# Mutating a nanobody against a MIP18 family-like protein

The target was a MIP18 family-like domain-containing protein from Cyanophyceae.

Target sequence: MNNSLKTKEDVIALVQTKMNEVYDPCGLARGLSIGMVDMGLICSIDVEPVDNTWKVFLRIRFTSAGCEYFPYFEREIRERLEVYQQIESISLEWDKNMDWTPENLSEVAKSKLEEHNEKLLSAALQRQQLR

Starting nanobody, numbered sequentially along the chain: QVQLQESGGGLVQAGGSLRLSCAVSGSSFSIILVDWYRQAPGKQRELVASLFRDYFTAYADSVKGRFTITRDNAKNTVYLQMNSLKPEDTAVYYCHASLRGPSSPTDLYQYWGQGTQVTVSS

Folding the sequences together gives this model.
Amino acid sequence: MNNSLKTKEDVIALVQTKMNEVYDPCGLARGLSIGMVDMGLICSIDVEPVDNTWKVFLRIRFTSAGCEYFPYFEREIRERLEVYQQIESISLEWDKNMDWTPENLSEVAKSKLEEHNEKLLSAALQRQQLR
Amino acid sequence: QVQLQESGGGLVQAGGSLRLSCAVSGSSFSIILVDWYRQAPGKQRELVASLFRDYFTAYADSVKGRFTITRDNAKNTVYLQMNSLKPEDTAVYYCHASLRGPSSPTDLYQYWGQGTQVTVSS
């Protein structure tokens, strides 16, 4: 049975996929369940082989200064990646450039935002009719 | 419309075995990751087993050596073989699948199954 992550590409894909299970907390506060990859919060994923394992170096950004929940992201990312014995270590850093724009959103994120905004508009119109 | 259907749960005596299935339907997108999670009453959902693509596996310490995750690509189905079951394994088991998008290698489509109950009696 072949139980080895053999390429940097596969390690990066695994990490990326697991990180997208971590929802953006400012989005959650507004009722949006959008993963951090879909939100465009990943600046880089770099990996180094160490014997039969991998060191992972992550740099993330935040959507705004009011959404810099670094301890939350660190805990959530580590909990999801620590099960993988081939990941030897995770170095997580925050990018100081504050360069997030809506162009960083994935197509999945854009669709979720459009659906959410439609729901908010419908609810507001119903409240107006009840008045 | 992608659907994940778990099956194979039920009531089993301690020391027994069950095989859970997670069938992915409604898409021809490539499965990149399938995870099994479980949630016991009053507890947080926890990762049990993970299969990346069709070859790389990982397990929670509590199930190592007892549980095995495998994939049948022809059926688009992932299995969790659970042996030497303990009362502590009693939970609702959920599959979570991540599919690669057709236009961009970074687009991920992620879905939760409905859950299947596993009950292990002493």
């Amino acid at each position: 049975m072949n139980n080895s992550l053999k390429t940097k590409e596969d390690v990066i894909a695994l990490v990326q996929t697991k990180m997208n299970e971590v929802y953006d907390p400012c989005g959650l506060a507004r009722g949006l369940s959008i993963g951090m990859v879909d939100m465009g919060l990943i600046c880089s994923i770099d990996v180094e082989p160490v014997d039969n394992t991998w060191k992972v170096f992550l740099r993330i950004r935040f959507t705004s200064a009011g959404c810099e929940y670094f301890p939350y992201f660190e805990r959530e990312i580590r909990e999801r990646l620590e099960v993988y014995q081939q990941i030897e270590s995770i170095s997580l850093e925050w990018d100081k450039n504050m360069d997030w724009t809506p162009e960083n959103l994935s197509e999945v994120a854009k669709s979720k935002l459009e659906e959410h905004n439609e729901k908010l508009l419908s609810a507001a119109l119903q409240r107006q009719q009840l008045r | 419309q992608v659907q994940l259907q778990e099956s194979g749960g039920g009531l089993v005596q301690a020391g027994g075995s069950l095989r859970l299935s997670c069938a992915v339907s409604g898409s021809s997108f490539s499965i990149i990751l399938v995870d099994w999670y479980r949630q016991a009453p009053g507890k947080q959902r926890e990762l049990v087993a993970s299969l990346f693509r069709d070859y790389f596996t990982a397990y929670a310490d509590s199930v190592k050596g007892r549980f095995t995750i495998t994939r049948d690509n022809a059926k688009n189905t992932v299995y969790l073989q659970m042996n030497s079951l303990k009362p502590e394994d009693t939970a609702v088991y959920y599959c979570h699948a991540s599919l690669r998008g057709p236009s961009s290698p970074t687009d991920l489509y992620q879905y939760w199954g409905q859950g299947t109950q596993v009950t292990v009696s002493s």

All structures and binding outcomes here were computed, and none was measured.

## H96N/S98L

H96N/S98L was predicted to weaken binding sharply relative to the starting nanobody, which remained the baseline. In CDR3, H96 had rested against the target's E21, while S98 only grazed the target's T17. The variant could not be placed reliably on the target, so its contacts were unknown. Asparagine may have covered E21 less well than the histidine ring, or leucine may have needed more room than serine had left.

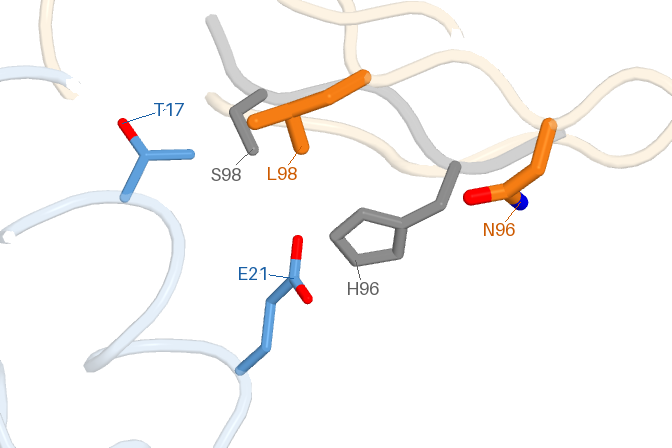
H96N/S98L near target T17 and E21, with old side chains in gray, new ones in orange and target residues in blue. In every panel, a dashed line is a polar contact in that particular model; a bond that most other predictions lack is treated as absent in the text.

## F52L/L108I

Predicted affinity increased with F52L/L108I, making it the new baseline. In CDR2, F52 had covered the target's L5, D10, A13 and L14, and the smaller leucine reached only D10 and L14. In CDR3, I108 kept the old contact with target T17 and added Q16.

Other nanobody residues adjusted too. I32 met T17, L33 traded T17 and K18 for L14, and Y55 gained a hydrogen bond to the K6 backbone, while F56 lost L14. Since position 52 gave up contacts, the benefit may have come from isoleucine or these adjustments, but neither mutation was tested alone.

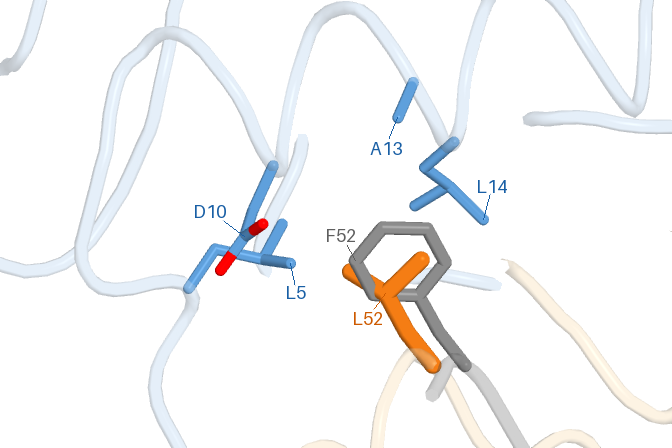
F52L beside target L5, D10, A13 and L14.

## L52F/F56Y/L99V

L52F/F56Y/L99V was predicted to strengthen binding and replaced the baseline. The restored F52 recovered target L5 and A13. Its CDR2 neighbor Y56 kept the phenylalanine's contacts with target N3, S4, L5, Y84 and Q86, regained L14, and formed a hydrogen bond to the Q86 backbone. Tyrosine plausibly suited this spot because it added a polar hydroxyl without giving up the ring.

CDR3 position 99 had no consistent contact as leucine or valine. Elsewhere, the nanobody's L33 recovered T17 and K18, A58 met V83, and S98 lost T17. The CDR2 mutations offered the likeliest explanation, though their shares could not be separated.

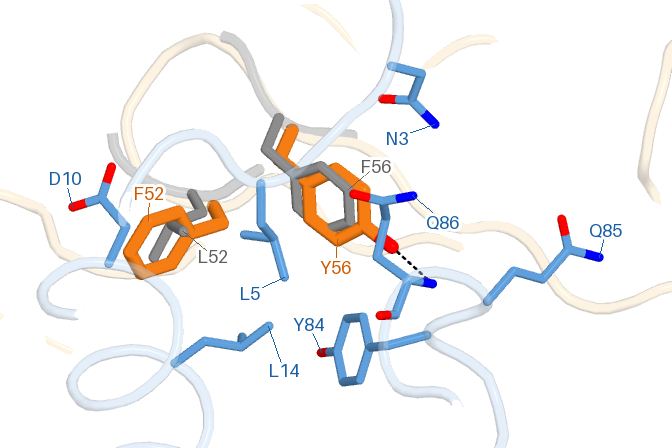
L52F and F56Y among target N3, L5, D10, L14, Y84, Q85 and Q86.

## L33V/D107G/I108L

L33V/D107G/I108L left predicted affinity essentially unchanged, and the baseline was kept. In CDR1, L33 had spanned the target's L14, T17 and K18, whereas the shorter valine reached only T17. CDR3 position 107 touched the target only lightly as either aspartate or glycine, and L108 met T17 just as isoleucine had.

The nanobody's Q110 moved its hydrogen bond from the T17 backbone to the N20 backbone and leaned on E21 instead of N20. Either the lost L33 contacts mattered little or the other changes offset them.

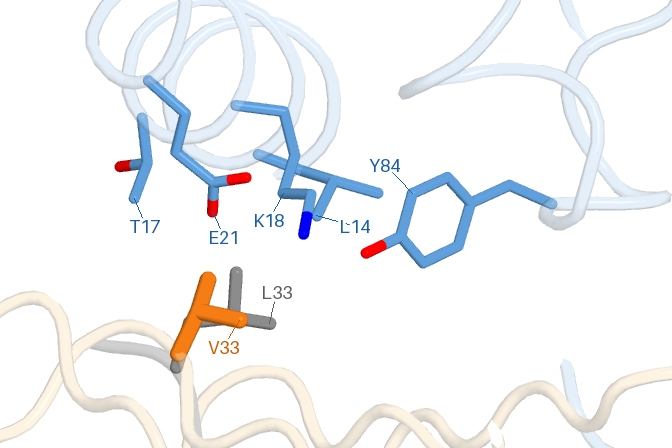
L33V with target L14, T17, K18, E21 and Y84.

## Y56F/D107A/Q110G

Predicted affinity decreased with Y56F/D107A/Q110G, which was not kept. F56 preserved the ring contacts but lost the hydrogen bond to the target's Q86 backbone. In CDR3, Q110 had hydrogen-bonded to the target's T17 backbone and lain against N20, and glycine made no lasting contact in its place. A107 merely brushed target V108, much as aspartate had. The lost polar interactions at 56 and 110 were the more likely causes.

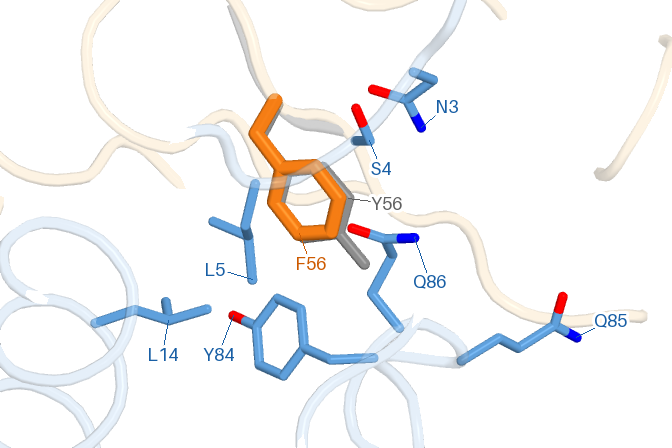
Y56F beside target N3, S4, L5, L14, Y84, Q85 and Q86.

## S50A/Y56I/S98R

S50A/Y56I/S98R was predicted to weaken binding greatly, so the baseline stood. No dependable binding arrangement emerged. In the baseline, S50 in CDR2 hydrogen-bonded to the target's Y84, which alanine's methyl group could not do. Isoleucine at 56 lacked both the broad ring and the hydroxyl of tyrosine, and arginine put a long, charged side chain where S98 had hardly reached target T17. Any of these could have contributed.

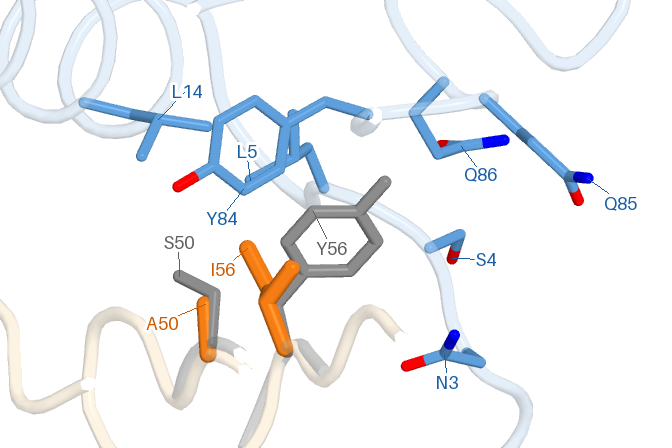
S50A and Y56I laid onto the baseline pose, near target N3, S4, L5, L14, Y84, Q85 and Q86.

## Y55F/I108M

With Y55F/I108M, predicted affinity fell steeply and the baseline was retained. Y55 in CDR2 had lain against the target's K6 and D10, hydrogen-bonding to D10 and to the K6 backbone. Phenylalanine kept the ring but removed the hydroxyl, a natural partner for an aspartate. Methionine brought a longer, more flexible side chain to the contact between I108 and target T17. The hydroxyl looked like the more serious loss, but the modelled complex was too uncertain to confirm this.

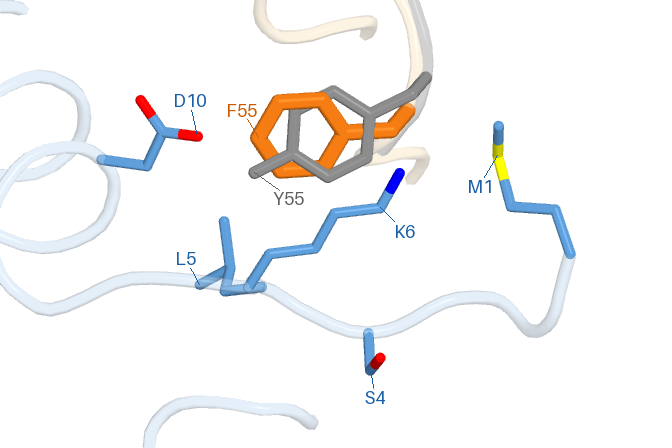
Y55F laid onto the baseline pose, with target M1, S4, L5, K6 and D10.

## R53L/Y56F/D107G

R53L/Y56F/D107G also caused a large decrease in predicted affinity and was dropped. R53 in CDR2 had formed a salt bridge with the target's D10. Leucine still touched D10 but offered no opposing charge. F56 again lost the bond to the Q86 backbone, and G107 stayed peripheral.

The nanobody's Y55 also let go of target K6 and L33 lost L14, although Q110 gained a bond to the N20 backbone. D107G had appeared in a neutral variant and Y56F in a milder decline, which suggested, without proving, that the salt bridge was important.

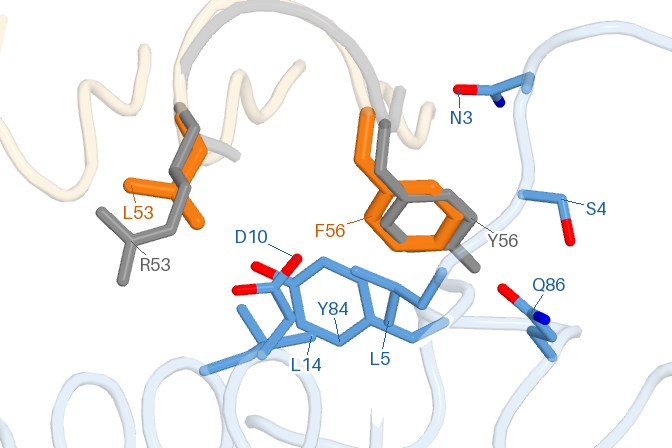
R53L and Y56F among target N3, S4, L5, D10, L14, Y84 and Q86.

## Y55I/Y109S

Binding was predicted to weaken markedly with Y55I/Y109S, leaving the baseline in place. The variant had no trustworthy position on the target. Isoleucine removed both the ring and the hydroxyl that Y55 had presented to target K6 and D10. In CDR3, serine was probably too small to replace Y109 against target V108. Both replacements of Y55 had now fared poorly, though each came with another mutation.

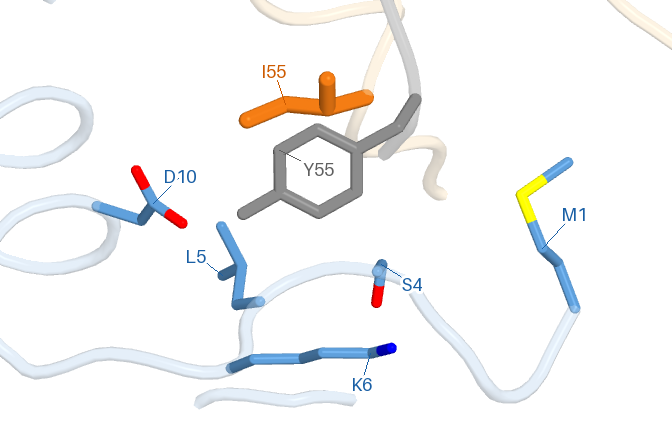
Y55I near target M1, S4, L5, K6 and D10.

## Y56F/A58N/I108L

Y56F/A58N/I108L lowered predicted affinity substantially and was set aside. A58 in CDR2 had sat against the target's V83 and Y84, while asparagine touched only Y84. F56 lost target L14 as well as the bond to the Q86 backbone, and L108 maintained the T17 contact. A larger, polar amide may have fitted badly on the hydrophobic V83 and Y84 surface, compounding the loss at 56.

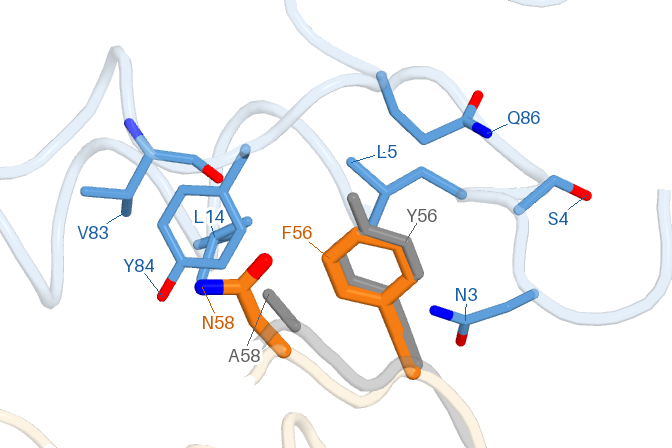
Y56F and A58N with target N3, S4, L5, L14, V83, Y84 and Q86.

## S50T/A58I

Predicted affinity dropped sharply for S50T/A58I, and the baseline held. T50 still touched the target's Y84 but no longer hydrogen-bonded to it, despite having a hydroxyl. I58 kept Y84 and lost V83. The nanobody's framework residue L47 also lost V83, and L33 lost L14 and K18.

Larger side chains thus produced less contact, as if the branched residues held the surfaces apart. Position 58 had lost V83 with both a polar and a hydrophobic replacement, pointing to size as the problem.

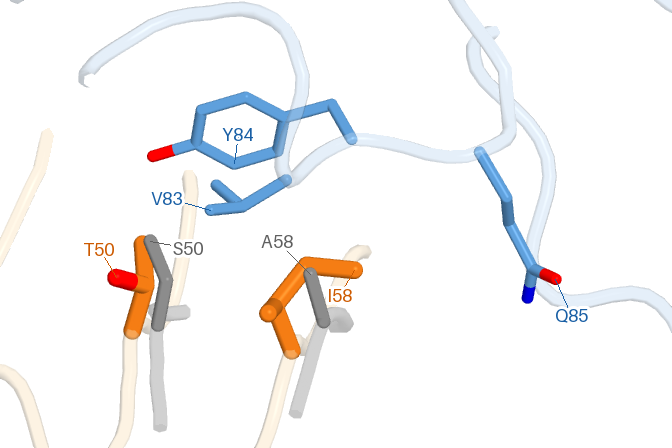
S50T and A58I against target V83, Y84 and Q85.

## I32V/D35I

I32V/D35I was predicted to weaken binding severely and was not carried forward. Its placement on the target was unreliable. In CDR1, I32 had only skimmed target T17, but D35 had formed a salt bridge with target K18. D35 also lay near the like-charged E21 of the target, so isoleucine could have relieved some repulsion. Any such relief was probably outweighed by losing the salt bridge and putting a hydrocarbon beside charged residues.

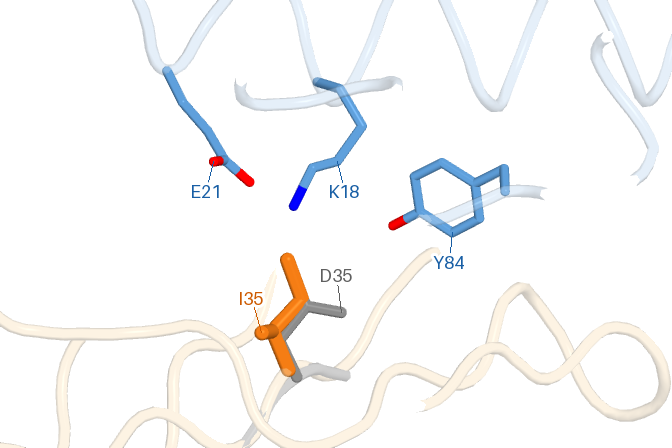
D35I laid onto the baseline pose, next to target K18, E21 and Y84.

## L33F/S50G/Q110E

L33F/S50G/Q110E brought a large fall in predicted affinity, so the baseline was unchanged. No credible complex was obtained, leaving the cause open. Phenylalanine may have crowded the space L33 filled against target L14, T17 and K18. Glycine removed the serine hydroxyl facing target Y84. Glutamate could not donate a side-chain hydrogen bond to the T17 backbone as Q110 could, and it added negative charge near target E21.

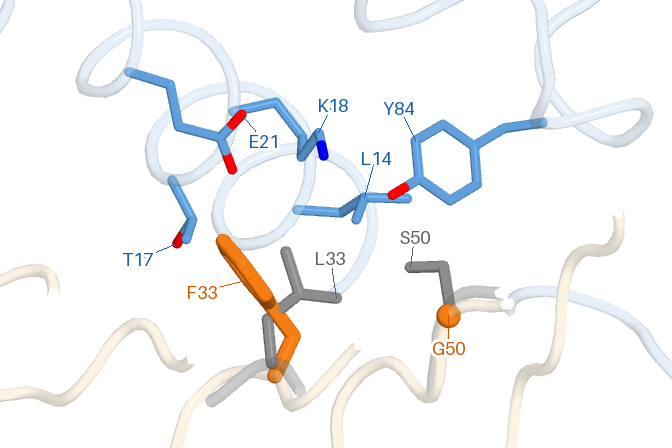
L33F and S50G laid onto the baseline pose, with target L14, T17, K18, E21 and Y84.

## F52M/T57Q

Predicted affinity decreased greatly with F52M/T57Q, which was discarded. M52 touched target D10 and L14 but missed L5 and A13. In CDR2, Q57 kept its backbone hydrogen bond to target N3 but lost the one made by the threonine side chain. The nanobody also shifted, with L33 losing T17 and K18 and Y56 losing L14.

Leucine at 52 had given up the same contacts in an improved variant, so the missing ring alone seemed an insufficient explanation. Methionine's flexibility, the change at 57 or both may have unsettled the loop.

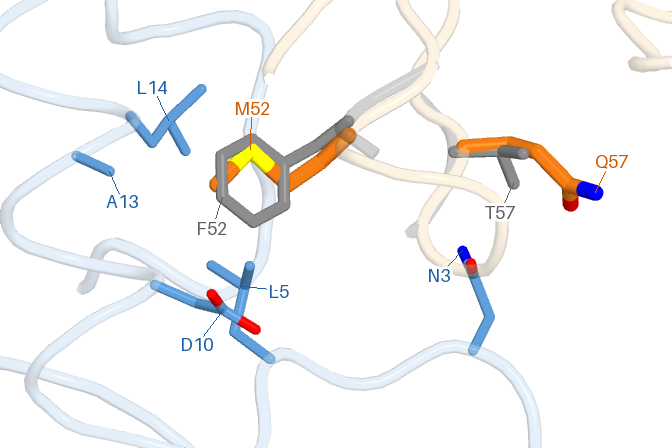
F52M and T57Q near target N3, L5, D10, A13 and L14.

## L33S/Y56F/T57M

L33S/Y56F/T57M was predicted to weaken binding heavily and did not displace the baseline. Its binding geometry could not be established. Serine removed most of the hydrophobic surface that L33 presented to target L14, T17 and K18. F56 and M57 lacked the hydroxyls that had reached the target's Q86 backbone and N3, respectively. These losses may have added up.

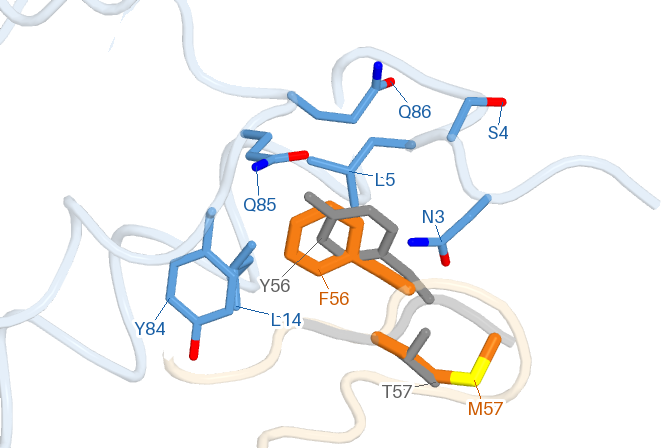
Y56F and T57M laid onto the baseline pose, beside target N3, S4, L5, L14, Y84, Q85 and Q86.

## The resulting nanobody

The best design was the baseline established by L52F/F56Y/L99V. With F52 restored, it differed from the start by F56Y/L99V/L108I. Its predicted affinity was much higher than the starting nanobody's, and its interface was modelled with confidence.

Final sequence: QVQLQESGGGLVQAGGSLRLSCAVSGSSFSIILVDWYRQAPGKQRELVASLFRDYYTAYADSVKGRFTITRDNAKNTVYLQMNSLKPEDTAVYYCHASVRGPSSPTDIYQYWGQGTQVTVSS

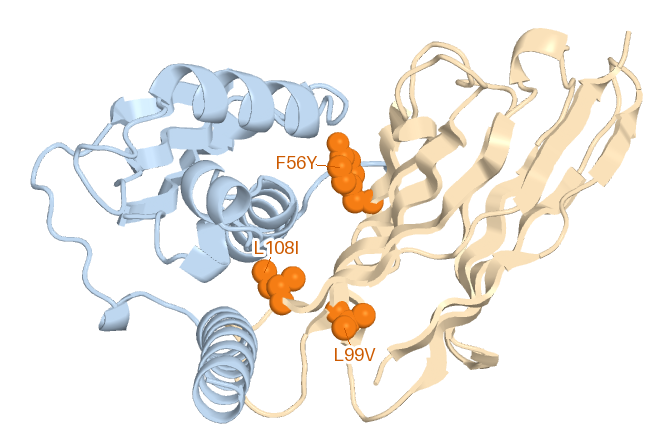
The final complex, with the target in pale blue, the nanobody in pale orange and side chains that differ from the start as orange spheres.

## What the predictions favored

Because mutations always came in groups, these preferences were inferred from combinations. CDR2 carried much of the interface. The predictions favored a hydrophobic residue at 52 over target D10 and L14, with phenylalanine covering the most surface, and R53 and Y55 as charged and hydrogen-bonding partners for D10. They also favored Y56 for its ring contacts and bond to the Q86 backbone, T57 facing N3, and small residues, S50 and A58, against the target's V83 and Y84 patch.

Along the target helix containing T17 to E21, the favored arrangement had a medium aliphatic residue at nanobody position 33, D35 paired with K18, framework Y37 hydrogen-bonded to K18 and E21, and H96 against E21. Isoleucine or leucine at 108 and a hydrogen-bonding Q110 met T17, while Y109 covered target V108. Nanobody positions 99 and 107 contributed little direct contact.

The predictions argued against removing the salt bridges to D10 and K18, stripping hydroxyls from CDR2, or enlarging positions 50 and 58. Bulky residues at 98 also appeared only in poorly performing variants.